Engineer: The target is a LysR substrate-binding domain-containing protein from Pseudomonadota.

Target sequence: MQVGEPSDPAVGAIKIGEVPRIVVAAPSLLADQPVPTQAADLATLPWLALRTYYRNEVALTHAQTGETCRLAIRPRVSTDSLYALRTACLMGLGACIGSAWLLDDDIAQGRLVRLAPQWQAAALPVYLGYPQAAFYPSRLLRFVAAMREAMPALIPR

Starting minibinder sequence: MSILDFILDFFRNFDDDDDDDDFVVIINADLFKFYVVRYGNDDDGDDVVTIDTYTRNNDDDDDDDDYDVKRTILKLK

Predicted complex (target, then binder):
């Protein structure tokens, strides 16, 4: 089953918001050091790269000012697998970039910590898909509306 | 508030006896993690919301459907 943008005419999908990609690391990577708050401080960390997205440079944008930063990195590990990237990050092997969508529980449970939290990488769209029909239950329509309105506030900080 | 927590709160606070036909929605941003939300009735006629959280559990290209699934069930009364 493919999930995301619609590819089946029997399935309707709407964009309900966007989630940023964010820089994270396990607390063990930082040991006793404070969490970096400046984008430039991230360059001194070990990095894990996702070859399909970034290799030796990451592009970050300040969420408040729109300022951009291109940060040179020298990855300790490079992979084309998001599963392997997350696993290595959880083991404390380096910082990486992942979506706030994927990582929300890891952050909430303290397995990962967001670094430079005013900075983010390119966002991903969020879609809600449901079967197309002549009419829809009212509870479904209200749920869709509630999700669209709430989506910006649901992303972990 | 997490996405799962918001979904649960929406249905917990929903005390409307309007049209209660079953439905299914999928909510995703990537293929690595997504939610399937089902609203319907159990055998006793109680309204039930089931939220399946799918998280990819390997990189095996030969098996496209390898996900860990965590099911959360909310019975409405």
């Amino acid at each position: 089953m493919q999930v995301g943008e619609p590819s089946d005419p029997a399935v309707g999908a709407i964009k309900i918001g966007e989630v940023p990609r964010i820089v994270v690391a396990a607390p063990s990577l930082l040991a006793d050091q404070p969490v970096p708050t400046q984008a430039a401080d991230l360059a001194t960390l070990p990095w894990l790269a996702l070859r399909t997205y970034y290799r030796n440079e990451v592009a970050l944008t300040h969420a408040q000012t729109g300022e951009t930063c291109r940060l040179a990195i020298r990855p300790r590990v490079s992979t084309d697998s998001l599963y392997a990237l997350r696993t290595a990050c959880l083991m404390g092997l380096g910082a990486c970039i992942g979506s706030a969508w994927l990582l929300d529980d890891d952050i909430a449970q303290g397995r990962l910590v967001r670094l430079a939290p005013q900075w983010q990488a390119a966002a991903l769209p969020v879609y809600l898909g449901y079967p197309q029909a002549a009419f829809y239950p009212s509870r479904l329509l209200r749920f869709v509306a509630a999700m669209r309105e709430a989506m910006p506030a649901l992303i972990p900080r | 508030m997490s996405i799962l927590d918001f979904i649960l709160d929406f249905f917990r606070n929903f005390d409307d006896d309007d049209d209660d036909d079953d439905f299914v929605v999928i909510i995703n941003a990537d293929l690595f993690k997504f939610y399937v939300v089902r609203y319907g009735n159990d055998d006793d006629g109680d309204d039930v919301v089931t939220i399946d959280t799918y998280t990819r559990n390997n990189d095996d290209d030969d098996d496209d459907d390898d996900y860990d699934v965590k099911r959360t069930i909310l019975k409405l009364k």

Analyst: All structures and binding effects here come from computation, not measurement.

Engineer: What happens to predicted binding if we give the binder F6Y and N28Y?

Analyst: It improves, making this variant the incumbent. In the binder's helix, Tyr6 keeps phenylalanine's packing against target Met147, Ala150 and Leu154, and hydrogen-bonds to the backbone of Ala146. In its first strand, Tyr28 retains the backbone pairing with target Tyr127 and now packs against that residue too. Either addition could explain the gain.

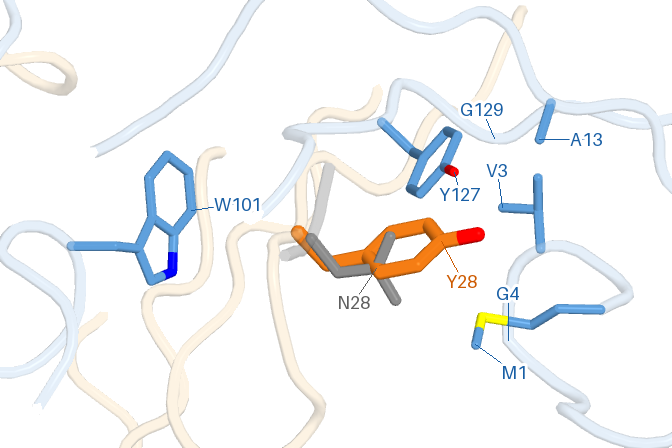
N28Y near target Tyr127 and Val3, with the old side chain gray, the new one orange and target residues blue. These views use one predicted model apiece and draw its polar contacts as dashes; a bond that most other predictions lack is treated as absent in the text.

Engineer: Does the F11Y, I26F, K33A variant show enhanced predicted affinity over the incumbent?

Analyst: No, greatly diminished. Helix residue 11 still meets target Phe143, and strand residue 26 keeps its backbone bond to target Gly129 but leaves Val3. In the second strand, Ala33 gives up lysine's contacts with target Trp101 and Leu102 and its salt bridge to Asp104. That loss is a plausible cause, though it isn't isolated.

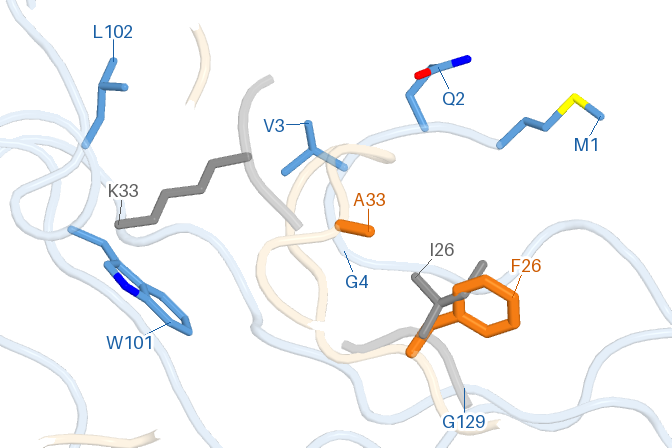
I26F and K33A with target Val3, Trp101, Leu102 and Gly129.

Engineer: I'd welcome your opinion on whether S2D, V24Q and I26L push affinity up or down.

Analyst: Neither direction, the predictions suggest, so the incumbent stays. Before and after, binder residue 2 only grazes target Leu154, and strand residue 24 only brushes target Gly129 to Pro131. Leu26 loses target Val3 but preserves the backbone bond to Gly129, which needs no particular side chain.

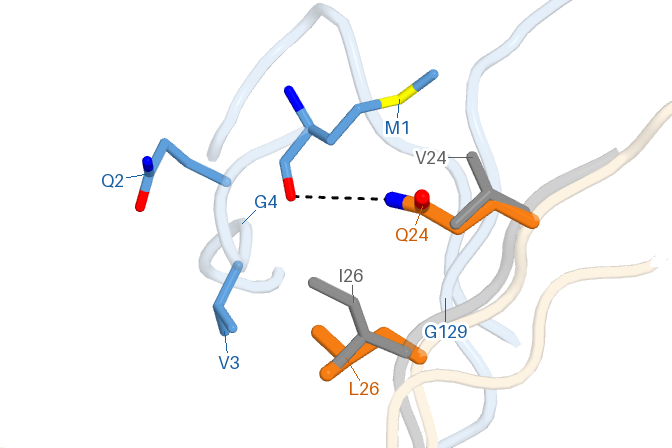
I26L and V24Q near target Val3 and Gly129.

Engineer: What's the verdict on F14D, D21R and D59A, all in binder loops?

Analyst: Favourable: predicted binding improves, and all three carry forward. Phe14 rests against target Arg139 and Arg142, whereas Asp14 forms salt bridges with both, a natural match for that positive patch. Arg21 stays on target Pro137 and adds a hydrogen bond to the backbone of Tyr136. Ala59 gives up a hydrogen bond to target Ser81 but still touches Tyr83. The new polar contacts probably outweigh the losses.

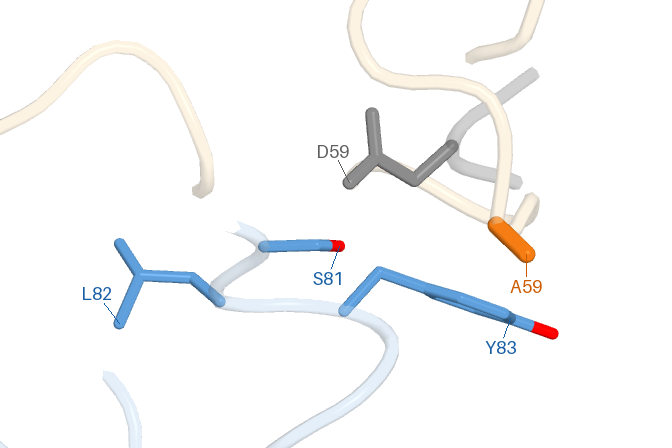
D59A beside target Ser81, Leu82 and Tyr83.

Engineer: What happens to binding if we go with Y6F, Y28S and A29M?

Analyst: It is predicted to weaken. Phe6 covers the same target residues as tyrosine. Ser28 keeps the strand pairing but loses the packing on target Tyr127, which may be the cost. Next along the strand, Met29 stays on target Trp101 and trades Leu124 and Val126 for Val19.

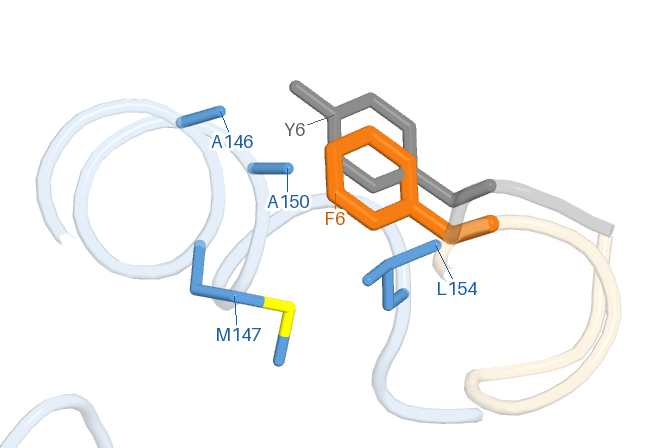
Y6F against target Ala146, Met147, Ala150 and Leu154.

Engineer: Does the K33R, Y35V variant show enhanced modelled affinity over the incumbent?

Analyst: No, comparable, and neither edit is kept. Arg33 loses the salt bridge to target Asp104 but hydrogen-bonds to the backbone of Trp101 and lies against Trp101 and Leu102. On the same strand, Val35 touches target Trp101 just as tyrosine does. The salt bridge therefore seems dispensable when a long side chain keeps other contacts here.

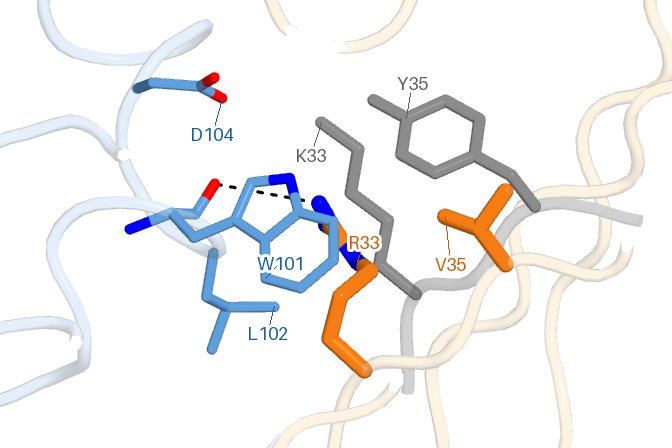
K33R and Y35V near target Trp101, Leu102 and Asp104.

Engineer: Would you expect F11W, F23Y and D61N to push affinity up or down?

Analyst: Down, in the prediction. Trp11 meets target Arg139 and Phe143 as phenylalanine does. In the first strand, Tyr23 holds target Pro137 and Leu140 but loses Arg139, while loop residue Asn61 drops aspartate's hydrogen bond to target Ser81. Binder Arg21 also loses its bond to target Tyr136. Several small losses may be adding up.

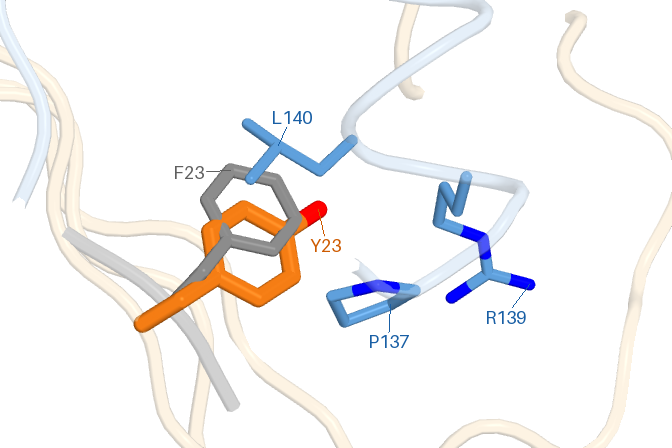
F23Y with target Pro137, Arg139 and Leu140.

Engineer: What's the verdict on F10K, D14N and Y28E?

Analyst: Unfavourable, with far weaker predicted binding. No reliable bound arrangement emerges, so I can only reason from the old contacts. Lys10 puts a positive charge where the helix's phenylalanine packs against target Arg142, Phe143 and Ala146. Asn14 removes the charge that pairs with the target's arginines, and Glu28 removes the ring lying on target Tyr127. Any of these could hurt.

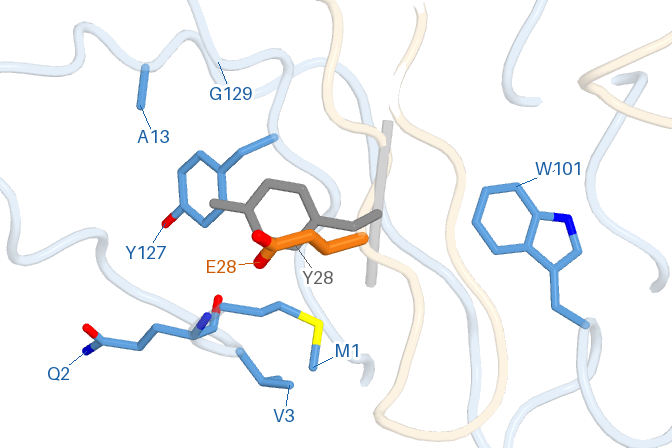
Y28E near target Val3, Tyr127 and Gly129.

Engineer: What happens to predicted binding with Y6W and D30Y?

Analyst: It gets weaker. Trp6 keeps tyrosine's partners and reaches target Phe143 as well. Strand residue 30 goes from skimming target Leu82, Ser99, Trp101 and Leu124 to packing on Tyr53. Nearby, binder Ala29 loses target Leu124, and binder Phe32 leaves target Tyr83 and Arg86 for Tyr53. The extra bulk may displace its neighbours.

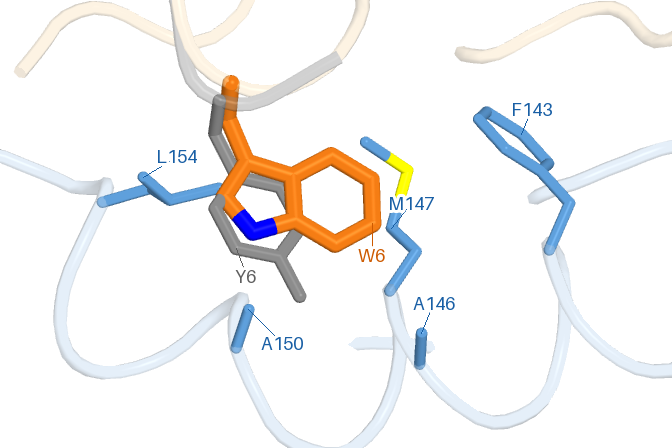
Y6W against target Phe143, Ala146, Met147, Ala150 and Leu154.

Engineer: Is the D16Y, F23E variant predicted to bind better than the incumbent?

Analyst: No, worse. Loop residue 16 hardly meets target Arg139 in either form. Glu23 keeps target Pro137 but loses phenylalanine's packing on Arg139 and Leu140, and binder Arg21 again lets go of target Tyr136. A carboxylate is probably a poor substitute for a ring on this partly nonpolar surface.

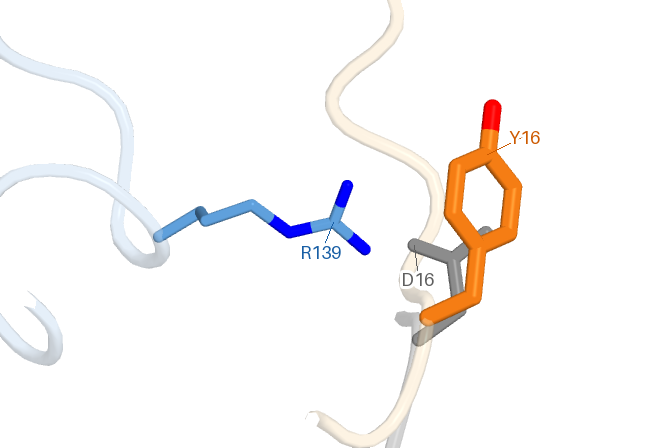
D16Y near target Arg139.

Engineer: I'd welcome your opinion on which way D17Q, Y28S and D30I move affinity.

Analyst: Sharply down, as computed. Loop residue 17 loses a faint contact with target Arg139. Ser28 again forfeits the packing on target Tyr127, Ile30 finds no stable partner, and between them Ala29 comes off target Leu124 and Val126. I suspect this end of the strand is loosening.

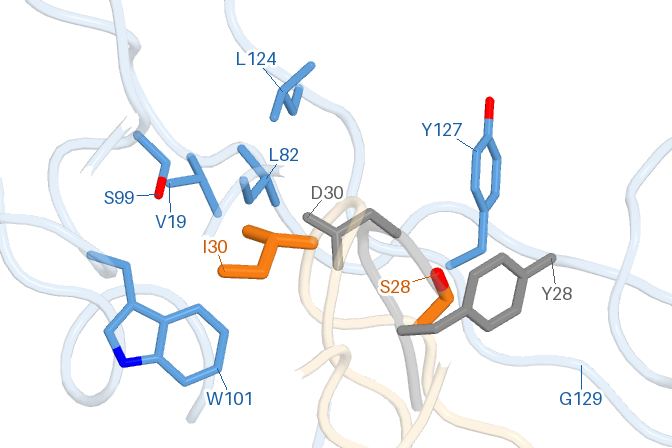
Y28S and D30I with target Ser99, Trp101, Leu124 and Tyr127.

Engineer: What's the verdict on S2T and I26L?

Analyst: Neutral. Predicted binding is about unchanged, so the incumbent stands. Near the binder's N-terminus, Thr2 touches target Asp104, whereas serine only grazes Leu154. Leu26 stops packing on target Gly129 but keeps the backbone bond, again suggesting that isoleucine and leucine serve about equally here.

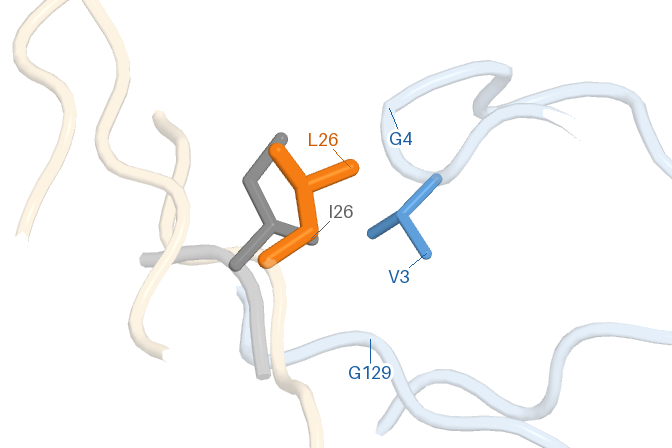
I26L beside target Val3, Gly4 and Gly129.

Engineer: What happens to binding if we go with D16Y, I27V and D61E?

Analyst: Modelled binding gets weaker. Tyr16 now packs on target Arg142, and its backbone bonds to Arg139. Strand residue Val27 keeps target Leu128 and Phe143 and adds Trp101. Glu61, like asparagine earlier, loses the hydrogen bond to target Ser81. That might matter, but with gains alongside it, the contacts don't clearly explain the decline.

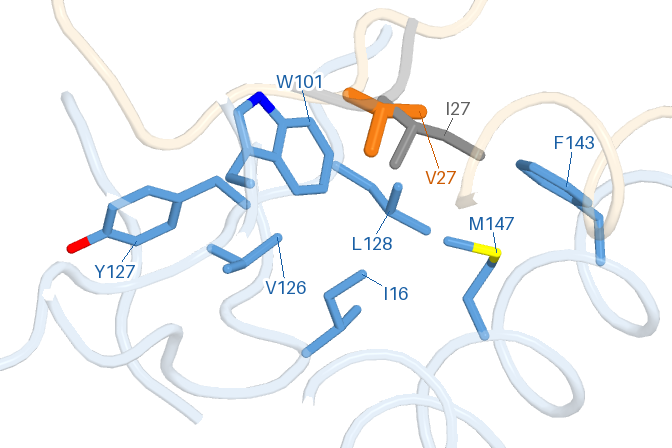
I27V among target Trp101, Leu128, Phe143 and Met147.

Engineer: Does the A29M, F34R, T55I variant show enhanced predicted affinity over the incumbent?

Analyst: Yes, enhanced, and it becomes the incumbent. In the third strand, Thr55 has no stable target contact, while nonpolar Ile55 packs against the rings of target Tyr83 and Trp101. Met29 keeps only Val126 of alanine's target partners, and second-strand residue 34 stays unengaged. Binder Asp30 also gains a hydrogen bond to target Trp101. Ile55 is a plausible contributor, especially as A29M also appears in a weaker variant, but nothing isolates it.

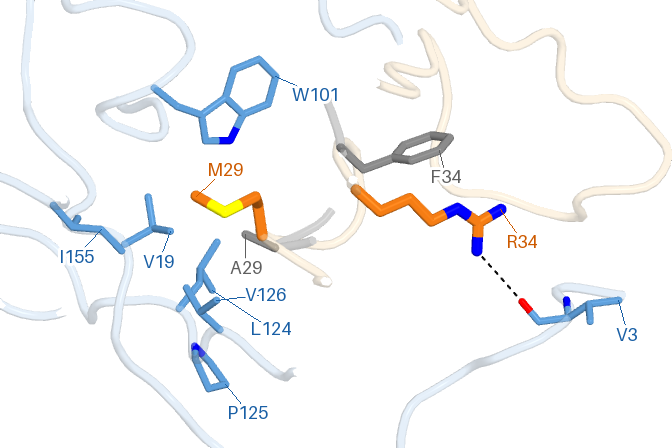
A29M and F34R with target Trp101, Leu124 and Val126.

Engineer: Do you expect D20V, V24T and L31P to push affinity up or down?

Analyst: Neither direction, judging by the prediction. Loop residue 20 loses only a glancing contact with target Arg139, and Thr24 sits more loosely on target Pro131 than valine. In the loop after the first strand, Pro31 cannot donate a backbone hydrogen bond, and the one to target Tyr53 disappears. It still packs on Tyr53 and adds Val3, perhaps compensating. These edits aren't kept.

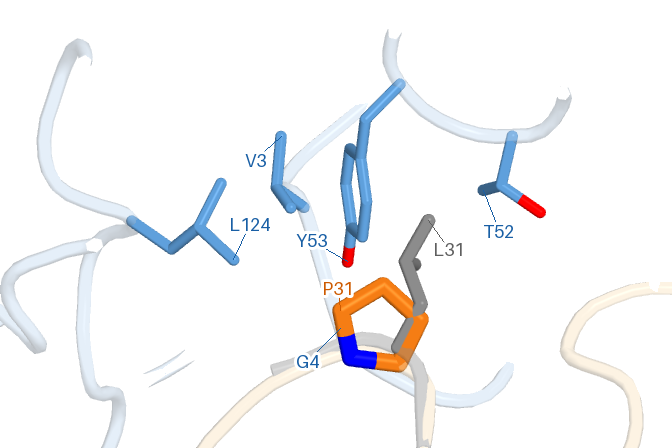
L31P near target Val3 and Tyr53.

Engineer: What's the verdict on D15H, D20V and D22P?

Analyst: Neutral, with predicted binding about level, so the incumbent remains. These loop positions contribute little contact: residue 15 has no lasting partner either way, residue 20 again slips off target Arg139, and residue 22 still only brushes target Pro137. That probably explains the tolerance.

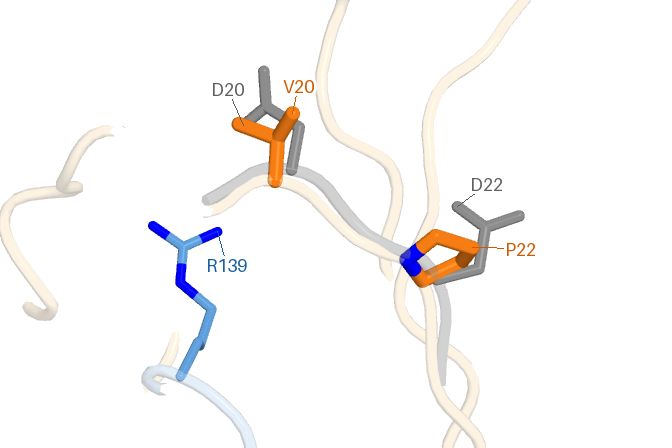
D22P and D20V near target Arg139.

Engineer: Which design is best overall?

Analyst: The one combining F6Y, F14D, D21R, N28Y, A29M, F34R, T55I and D59A. It is predicted to bind far better than the start, with a confidently modelled interface.

Final sequence: MSILDYILDFFRNDDDDDDDRDFVVIIYMDLFKRYVVRYGNDDDGDDVVTIDTYIRNNADDDDDDDYDVKRTILKLK

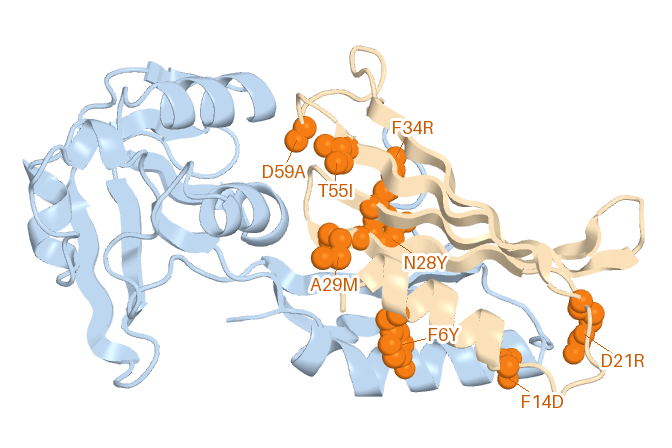
The final complex, with the target pale blue, the binder pale orange and side chains that differ from the start as orange spheres.

Engineer: What does this target want from a binder?

Analyst: The predictions favour a strand whose backbone pairs with target Tyr127 and Gly129 through binder residues 28 and 26. Along it they favour tyrosine at 28, phenylalanine at 23, nonpolar side chains at 25 and 27 against target Leu128, and aspartate at 30 to hydrogen-bond with target Ser99 and Trp101.

Beside the strand, the binder's Ile3, Tyr6, Ile7, Phe10 and Phe11 supply nonpolar cover for the target's helical surface from Phe143 to Leu154. An acid at binder position 14 suits target Arg139 and Arg142, and arginine at 21 reaches the backbone of target Tyr136. Near target Trp101, the predictions favour lysine or arginine at 33 and isoleucine at 55.

They disfavour variants that strip the rings from 10, 23 or 28, shorten 33 to alanine, or replace Asp30 or Asp61, although each of those edits comes with others. Binder positions 2, 15, 20, 22 and 24 appear more forgiving.